Q: The target is a BLUF domain-containing protein from Hymenobacter, and the binder is a 92-residue minibinder.

Target: MRLFHLIYQSQALTAFTQPELVELLRKSWTYNLDHHVTGMLLHAPNGQFLQVLEGEEAAVHQLYHNRIAHDPRHEHLIVLSEGTSATQAFPDWCMSFRASPGLPAQPGYYAPTALYLRVSNLTRATPELKRLLLDFAMGYDDSALCESMIGSKR

Starting binder: MDELDMMLVLYLLKQLQQHIRRSKLSNEEMIEVLKRMLREVLRRDPEVHKPEVRKMIKVAEESKTKEEVDRGLERLRRELEKELEEYRRRHQ

Co-folded model of the target and the binder:
């Protein structure tokens, strides 16, 4: 009953390098853990972000309105969904999704399956949440794979 | 499979085809990497998706070139797209 969610999409002002994305992920994980916020962060090669935030309403609102919305590294923020939720889609995680660990050593190889497996196995997520994640992923030719979003050939 | 399941499998097929088309690996290396990825997907996937992933594995096993793999995956994608379109028509 007290569980709240907020899903937003935004546009990076300039391209994030791979180290910048790793640092963003690390800082988001640290902050979200400290504030009991769980969720997922997706980054597309064209610079769009999609993020799901789950947690107590006050914590989610403070994170979004006081921290995320004032981050100068992105613009054009659009809240796609918000409200109370009966269940948590990400109950065991406090960080955004990032498929960096386990990248193959070979140049040019990506793990194109990572986001597919992640969304397919979100058994506690509503069909609507899965559809939003998938629509975001399908909208970009090189998008949707956390591992393939960084520094990839065009 | 329901609509979302079909969309997820189509997403997987699209990603695999893009990966194959952009890969600089040799035919043999690419097919071996693809087989390894698909076996991992099969192990971790929901049961409802596994028949489709098994078809993809069979395409990889029967192929010797990137072009053969791509054609096989394209056939699977077109078949599933037709099924999805029919599903949506029924629920319009």
């Amino acid at each position: 009953m007290r569980l709240f969610h907020l899903i937003y999409q935004s546009q990076a002002l300039t391209a994030f390098t791979q180290p910048e994305l790793v640092e963003l992920l690390r800082k988001s994980w640290t902050y979200n853990l400290d504030h009991h916020v769980t969720g997922m962060l997706l980054h597309a090669p064209n610079g769009q972000f999609l993020q799901v935030l789950e947690g107590e309403e006050a914590a989610v609102h403070q994170l979004y309105h006081n921290r995320i919305a004032h981050d100068p590294r992105h613009e054009h923020l659009i809240v796609l969904s918000e409200g109370t939720s009966a269940t948590q889609a990400f109950p065991d995680w406090c960080m955004s999704f990032r498929a960096s660990p386990g990248l193959p050593a070979q140049p040019g190889y990506y793990a194109p399956t990572a986001l597919y497996l992640r969304v397919s196995n979100l058994t506690r997520a509503t069909p609507e949440l899965k559809r939003l994640l998938l629509d975001f992923a399908m909208g970009y030719d090189d998008s949707a794979l956390c591992e393939s979003m960084i520094g990839s050939k065009r | 499979m329901d609509e979302l399941d079909m969309m997820l499998v189509l997403y997987l097929l699209k990603q695999l085809q893009q990966h194959i088309r952009r890969s600089k690996l040799s035919n043999e290396e690419m097919i071996e990497v693809l087989k390894r990825m698909l076996r991992e997907v099969l192990r971790r996937d929901p049961e409802v998706h596994k028949p489709e992933v098994r078809k993809m594995i069979k395409v990889a096993e029967e192929s010797k070139t990137k072009e053969e793999v791509d054609r096989g995956l394209e056939r699977l994608r077109r078949e599933l797209e037709k099924e999805l379109e029919e599903y949506r028509r029924r629920h319009q």

Where do they meet?

A: At a mostly helical site, where target Y116, L117, L134, A137 and M138 form a hydrophobic surface bordered by charged residues such as R131 and D142. The binder's first helix makes most of the contacts. All structures and outcomes here come from computation rather than experiment.

Q: Each trial edits the best design so far, the parent. The first is Q15Y+K24W. Binder Q15, in helix 1, rests against target P112, while the loop residue K24 has no lasting contact. What happens?

A: It ranks worse, and the binder cannot be placed reliably. An aromatic ring may fit poorly beside P112, though K24W could also be responsible.

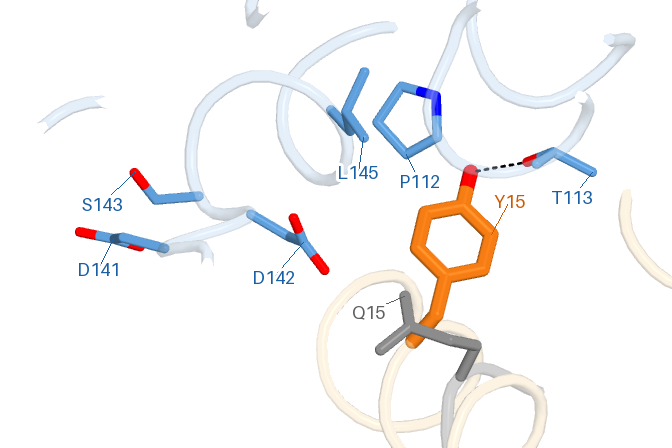
Q15Y is shown with the old side chain in gray, the new one in orange and target residues, including P112, T113 and D141, in blue. The close-ups each come from a single predicted structure, whose polar contacts are dashed; some don't hold up in repeat predictions, and the text doesn't count them.

Q: What about V9Q+Q15L? Binder V9 only grazes target Y116, and the contact with P112 is edited again.

A: Computed binding goes down, with no dependable picture of the new contacts. Position 15 may prefer glutamine's amide, but the two edits cannot be separated.

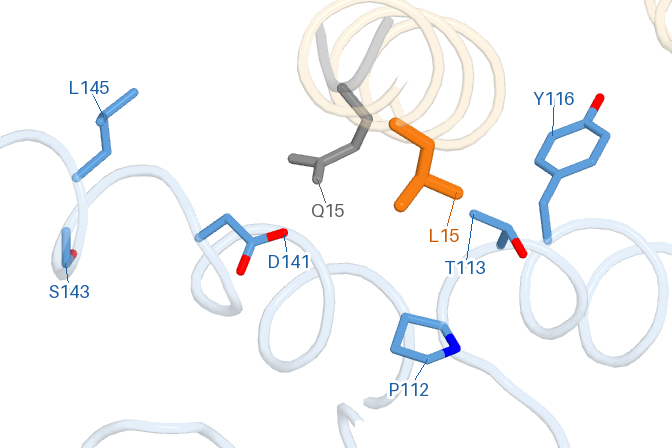
Q15L is drawn with target P112, T113, Y116 and D141.

Q: Next is L8V+Q15K. Binder L8 lies against target Y116, V119 and L134, and Q15 still meets P112.

A: The pair is predicted to be strongly deleterious, and the binding mode is uncertain. Valine's branched backbone-adjacent carbon suits helices poorly, and lysine brings charge beside a nonpolar proline; either could contribute.

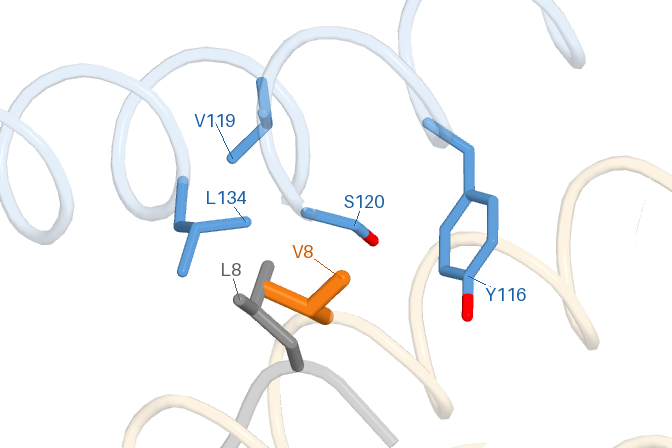
L8V appears among target Y116, V119, S120 and L134.

Q: And L8H alone, facing that same patch?

A: It is predicted to bind more weakly, so the starting design remains the parent. Its contacts are unresolved, but a polar ring plausibly suits this hydrophobic spot badly.

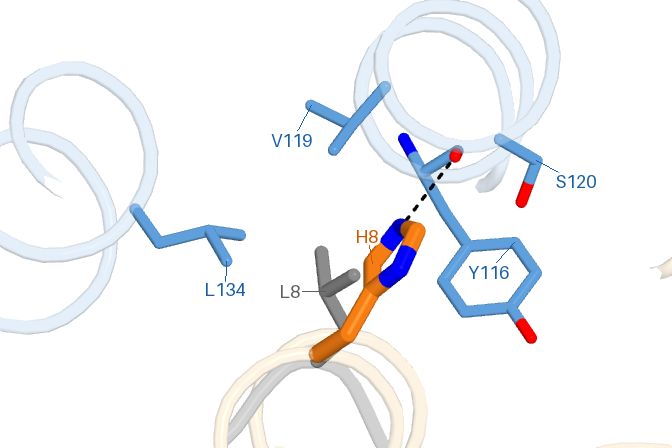
L8H is shown beside target Y116, V119, S120 and L134.

Q: In helix 2, binder R44 leans on target L117 and makes a backbone hydrogen bond to N121. What does R44Q do?

A: It ranks better and becomes the parent. Q44 keeps both interactions, so the contacts do not explain the gain.

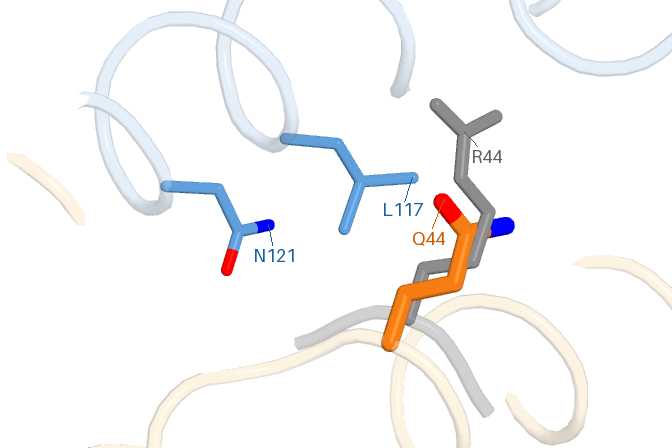
R44Q is drawn next to target L117 and N121.

Q: How does L4F+Q18R fare? Binder L4 sits against target P127, K130 and R131, and Q18 now just brushes D141 and D142.

A: Computed binding goes down sharply, and no trustworthy arrangement emerges. Phenylalanine may be too bulky here, although the arginine could share the blame despite its acidic neighbors.

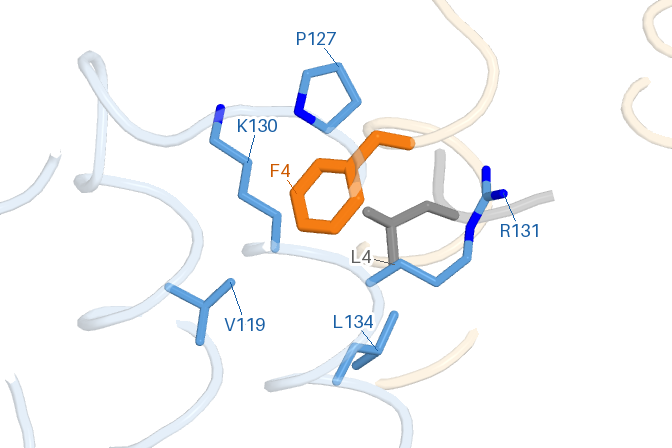
L4F appears with target P127, K130, R131 and L134.

Q: Consider Y11R+Q15E+R22N, all in helix 1. Binder Y11 spans target L115, Y116, L134, A137 and M138, Q15 touches P112, and R22 forms a salt bridge with D142.

A: This ranks far worse, leaving the interface undefined. Putting arginine's charge into a hydrophobic patch is a likely cost, but the trial isolates none of the edits.

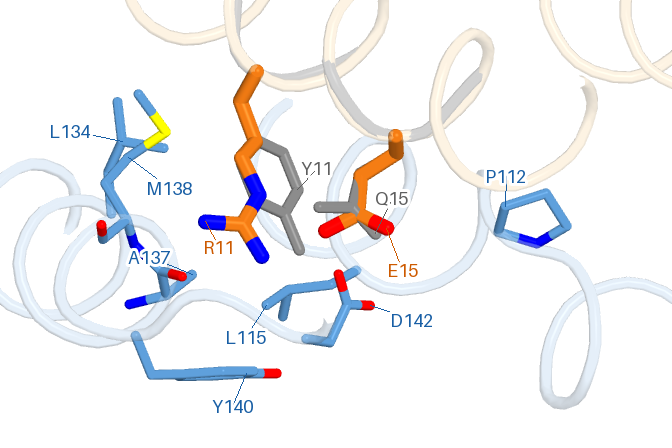
Y11R+Q15E is overlaid on the earlier design's pose, near target P112, L115, L134 and M138.

Q: What of L8H+L12Y+V41I? Binder L8 meets target Y116, V119 and L134. Binder L12 and V41, the latter in helix 2, both contact T113 and Y116, and V41 also reaches L117.

A: The set is predicted to destabilize the complex greatly, and the binder's placement is unclear. L8H is already unfavorable alone, and the larger residues may add crowding around Y116.

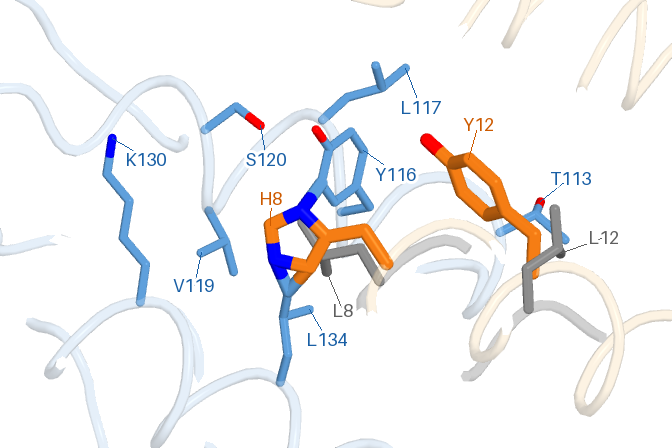
L8H+L12Y is shown with target T113, Y116, L117 and L134.

Q: L4T+L8A shrinks two binder leucines, one against target P127, K130 and R131, the other against Y116, V119 and L134. What is the result?

A: It is predicted to bind more tightly, and both edits carry forward. T4 still touches P127 and K130, and A8 keeps Y116 and L134. Elsewhere, binder K14 gains a salt bridge with target D142, and binder R88 no longer lies near the like charge of target R131. Smaller side chains may let the helix settle more comfortably, though neither edit can be credited alone.

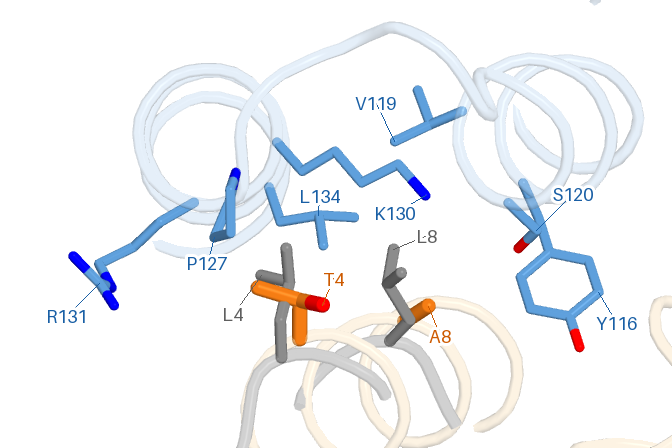
L4T+L8A is drawn against target Y116, P127, K130 and L134.

Q: And Y11W+V41Y? In this parent, binder Y11 hydrogen-bonds to the backbone of target P112 and contacts P112, L115, Y116, A137 and M138. Binder V41 touches Y116 and L117.

A: That is predicted to be highly deleterious. The new contacts cannot be assigned, but the bigger aromatic groups may need more room than the interface offers.

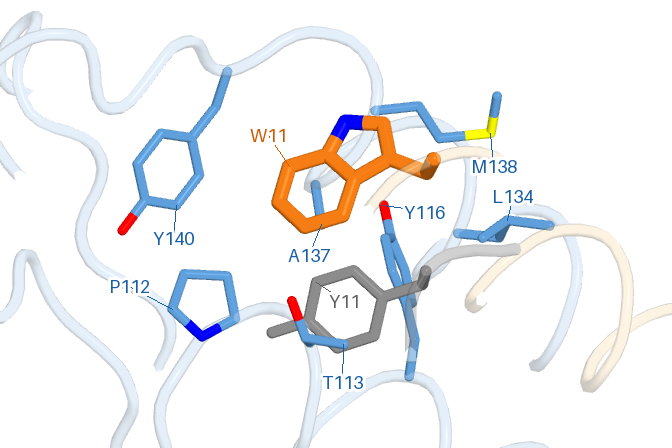
Y11W appears among target P112, Y116, A137 and M138.

Q: Binder V53, in helix 3, only skims target Y116. Does V53I matter?

A: It ranks worse and is dropped. I53 remains at the edge of Y116, but the binder shifts: its R22 pairs with target D142 and its V41 reaches T113, while Y11's hydrogen bond and K14's salt bridge disappear. The extra carbon may nudge the helices into a less favorable arrangement.

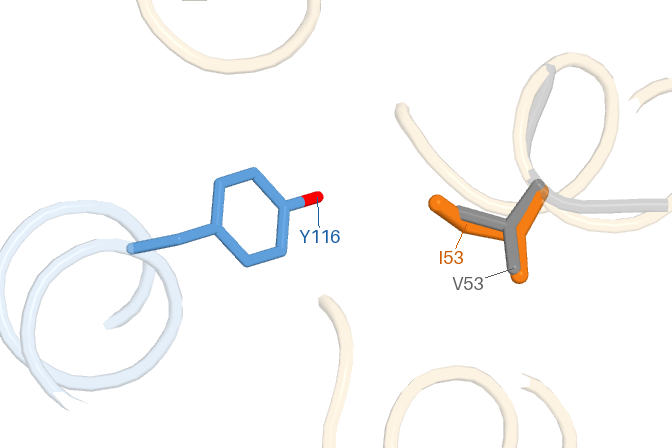
V53I is shown by target Y116, with the old binder overlaid on the new pose.

Q: Next comes Y11L+R22E. Binder Y11 has that hydrogen bond and broad hydrophobic contact, and R22 sits close to target R98, another positive charge.

A: Computed binding goes up, making this the parent. L11 touches only A137 and M138, and binder Q15 now hydrogen-bonds to the backbone of target P112 instead of resting against it. E22 has no consistent partner. Leucine may preserve enough hydrophobic contact while glutamate removes a repulsion, but their shares are unknown.

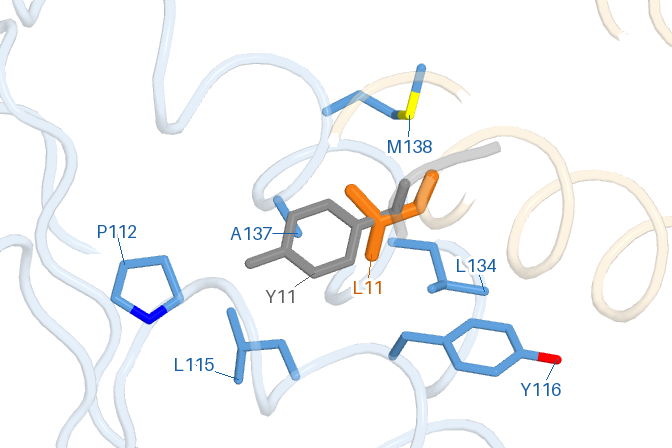
Y11L is drawn with target P112, Y116, A137 and M138.

Q: What about A8I+H49I? Binder A8 touches target Y116 and L134. Binder H49, in helix 3, hydrogen-bonds to Y116 and lies against both it and S120.

A: The variant is predicted to bind much more weakly, with no clear docking position. Isoleucine cannot replace histidine's hydrogen bond, and it may also fit position 8 poorly.

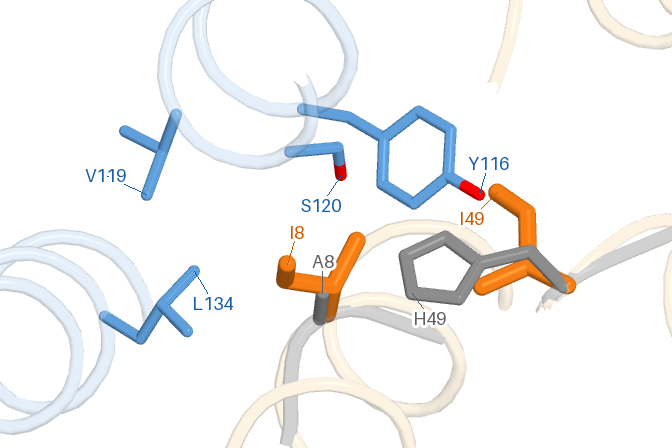
A8I+H49I is overlaid on the earlier design's pose, beside target Y116, V119, S120 and L134.

Q: And V41W+H49Y, where binder V41 contacts target Y116 and L117, and H49 bonds to Y116?

A: It ranks far worse, so the parent stands. The geometry is uncertain, but two larger side chains could well crowd Y116.

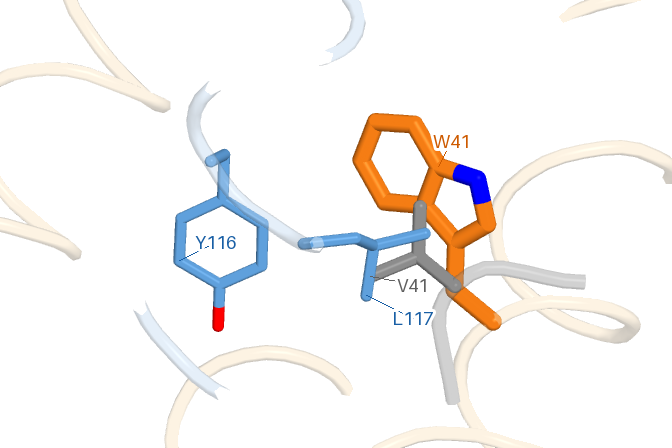
V41W is overlaid on the earlier design's pose, near target Y116 and L117.

Q: How does Q17R+H19Q+D45G do? Binder Q17 and H19, in helix 1, have no regular target contact here, while D45, in a loop, touches and hydrogen-bonds to target Y116.

A: The combination is predicted to be beneficial and is kept. R17 finds no steady partner, Q19 grazes target T113, and G45 lightly touches L117 and N121. Binder E22 gains a salt bridge with target R98, while binder K14 loses a hydrogen bond to the backbone of M138. The new charge pair or a more flexible loop might outweigh the lost bonds, but no edit is tested separately.

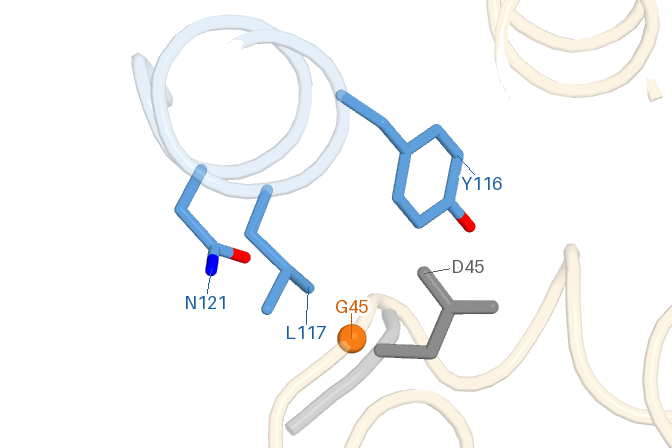
D45G appears with target Y116, L117 and N121.

Q: Which design is best overall?

A: That last one, which ranks far better than the start and has a confidently predicted interface. It carries L4T+L8A+Y11L+Q17R+H19Q+R22E+R44Q+D45G.

Final binder: MDETDMMAVLLLLKQLRQQIRESKLSNEEMIEVLKRMLREVLRQGPEVHKPEVRKMIKVAEESKTKEEVDRGLERLRRELEKELEEYRRRHQ

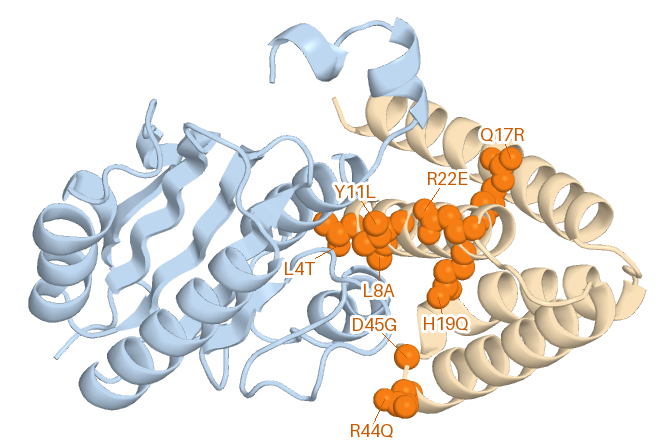
The whole final complex shows the target in pale blue, the binder in pale orange and side chains that differ from the start as orange spheres.

Q: So what does this target want from a binder?

A: The predictions favor compact side chains around target Y116: binder A8, L12 and V41, with H49 supplying a hydrogen bond. Along helix 1, they favor a small residue such as T4 beside target P127 and K130, and nonpolar M7 and L11 over L134, A137 and M138.

Polar contacts complete the modelled interface. Binder Q15 bonds to the backbone of target P112, and Q44, the only improvement isolated by a single edit, lies against L117 with a backbone bond to N121. Acidic binder residues E3 and E22 pair with target R131 and R98.

The predictions disfavor histidine at binder position 8 and isoleucine at 53. Less certainly, since the edits come in combinations, they argue against aromatic bulk at 4 or 41, valine or isoleucine at 8, arginine or tryptophan at 11, and replacing Q15 or H49.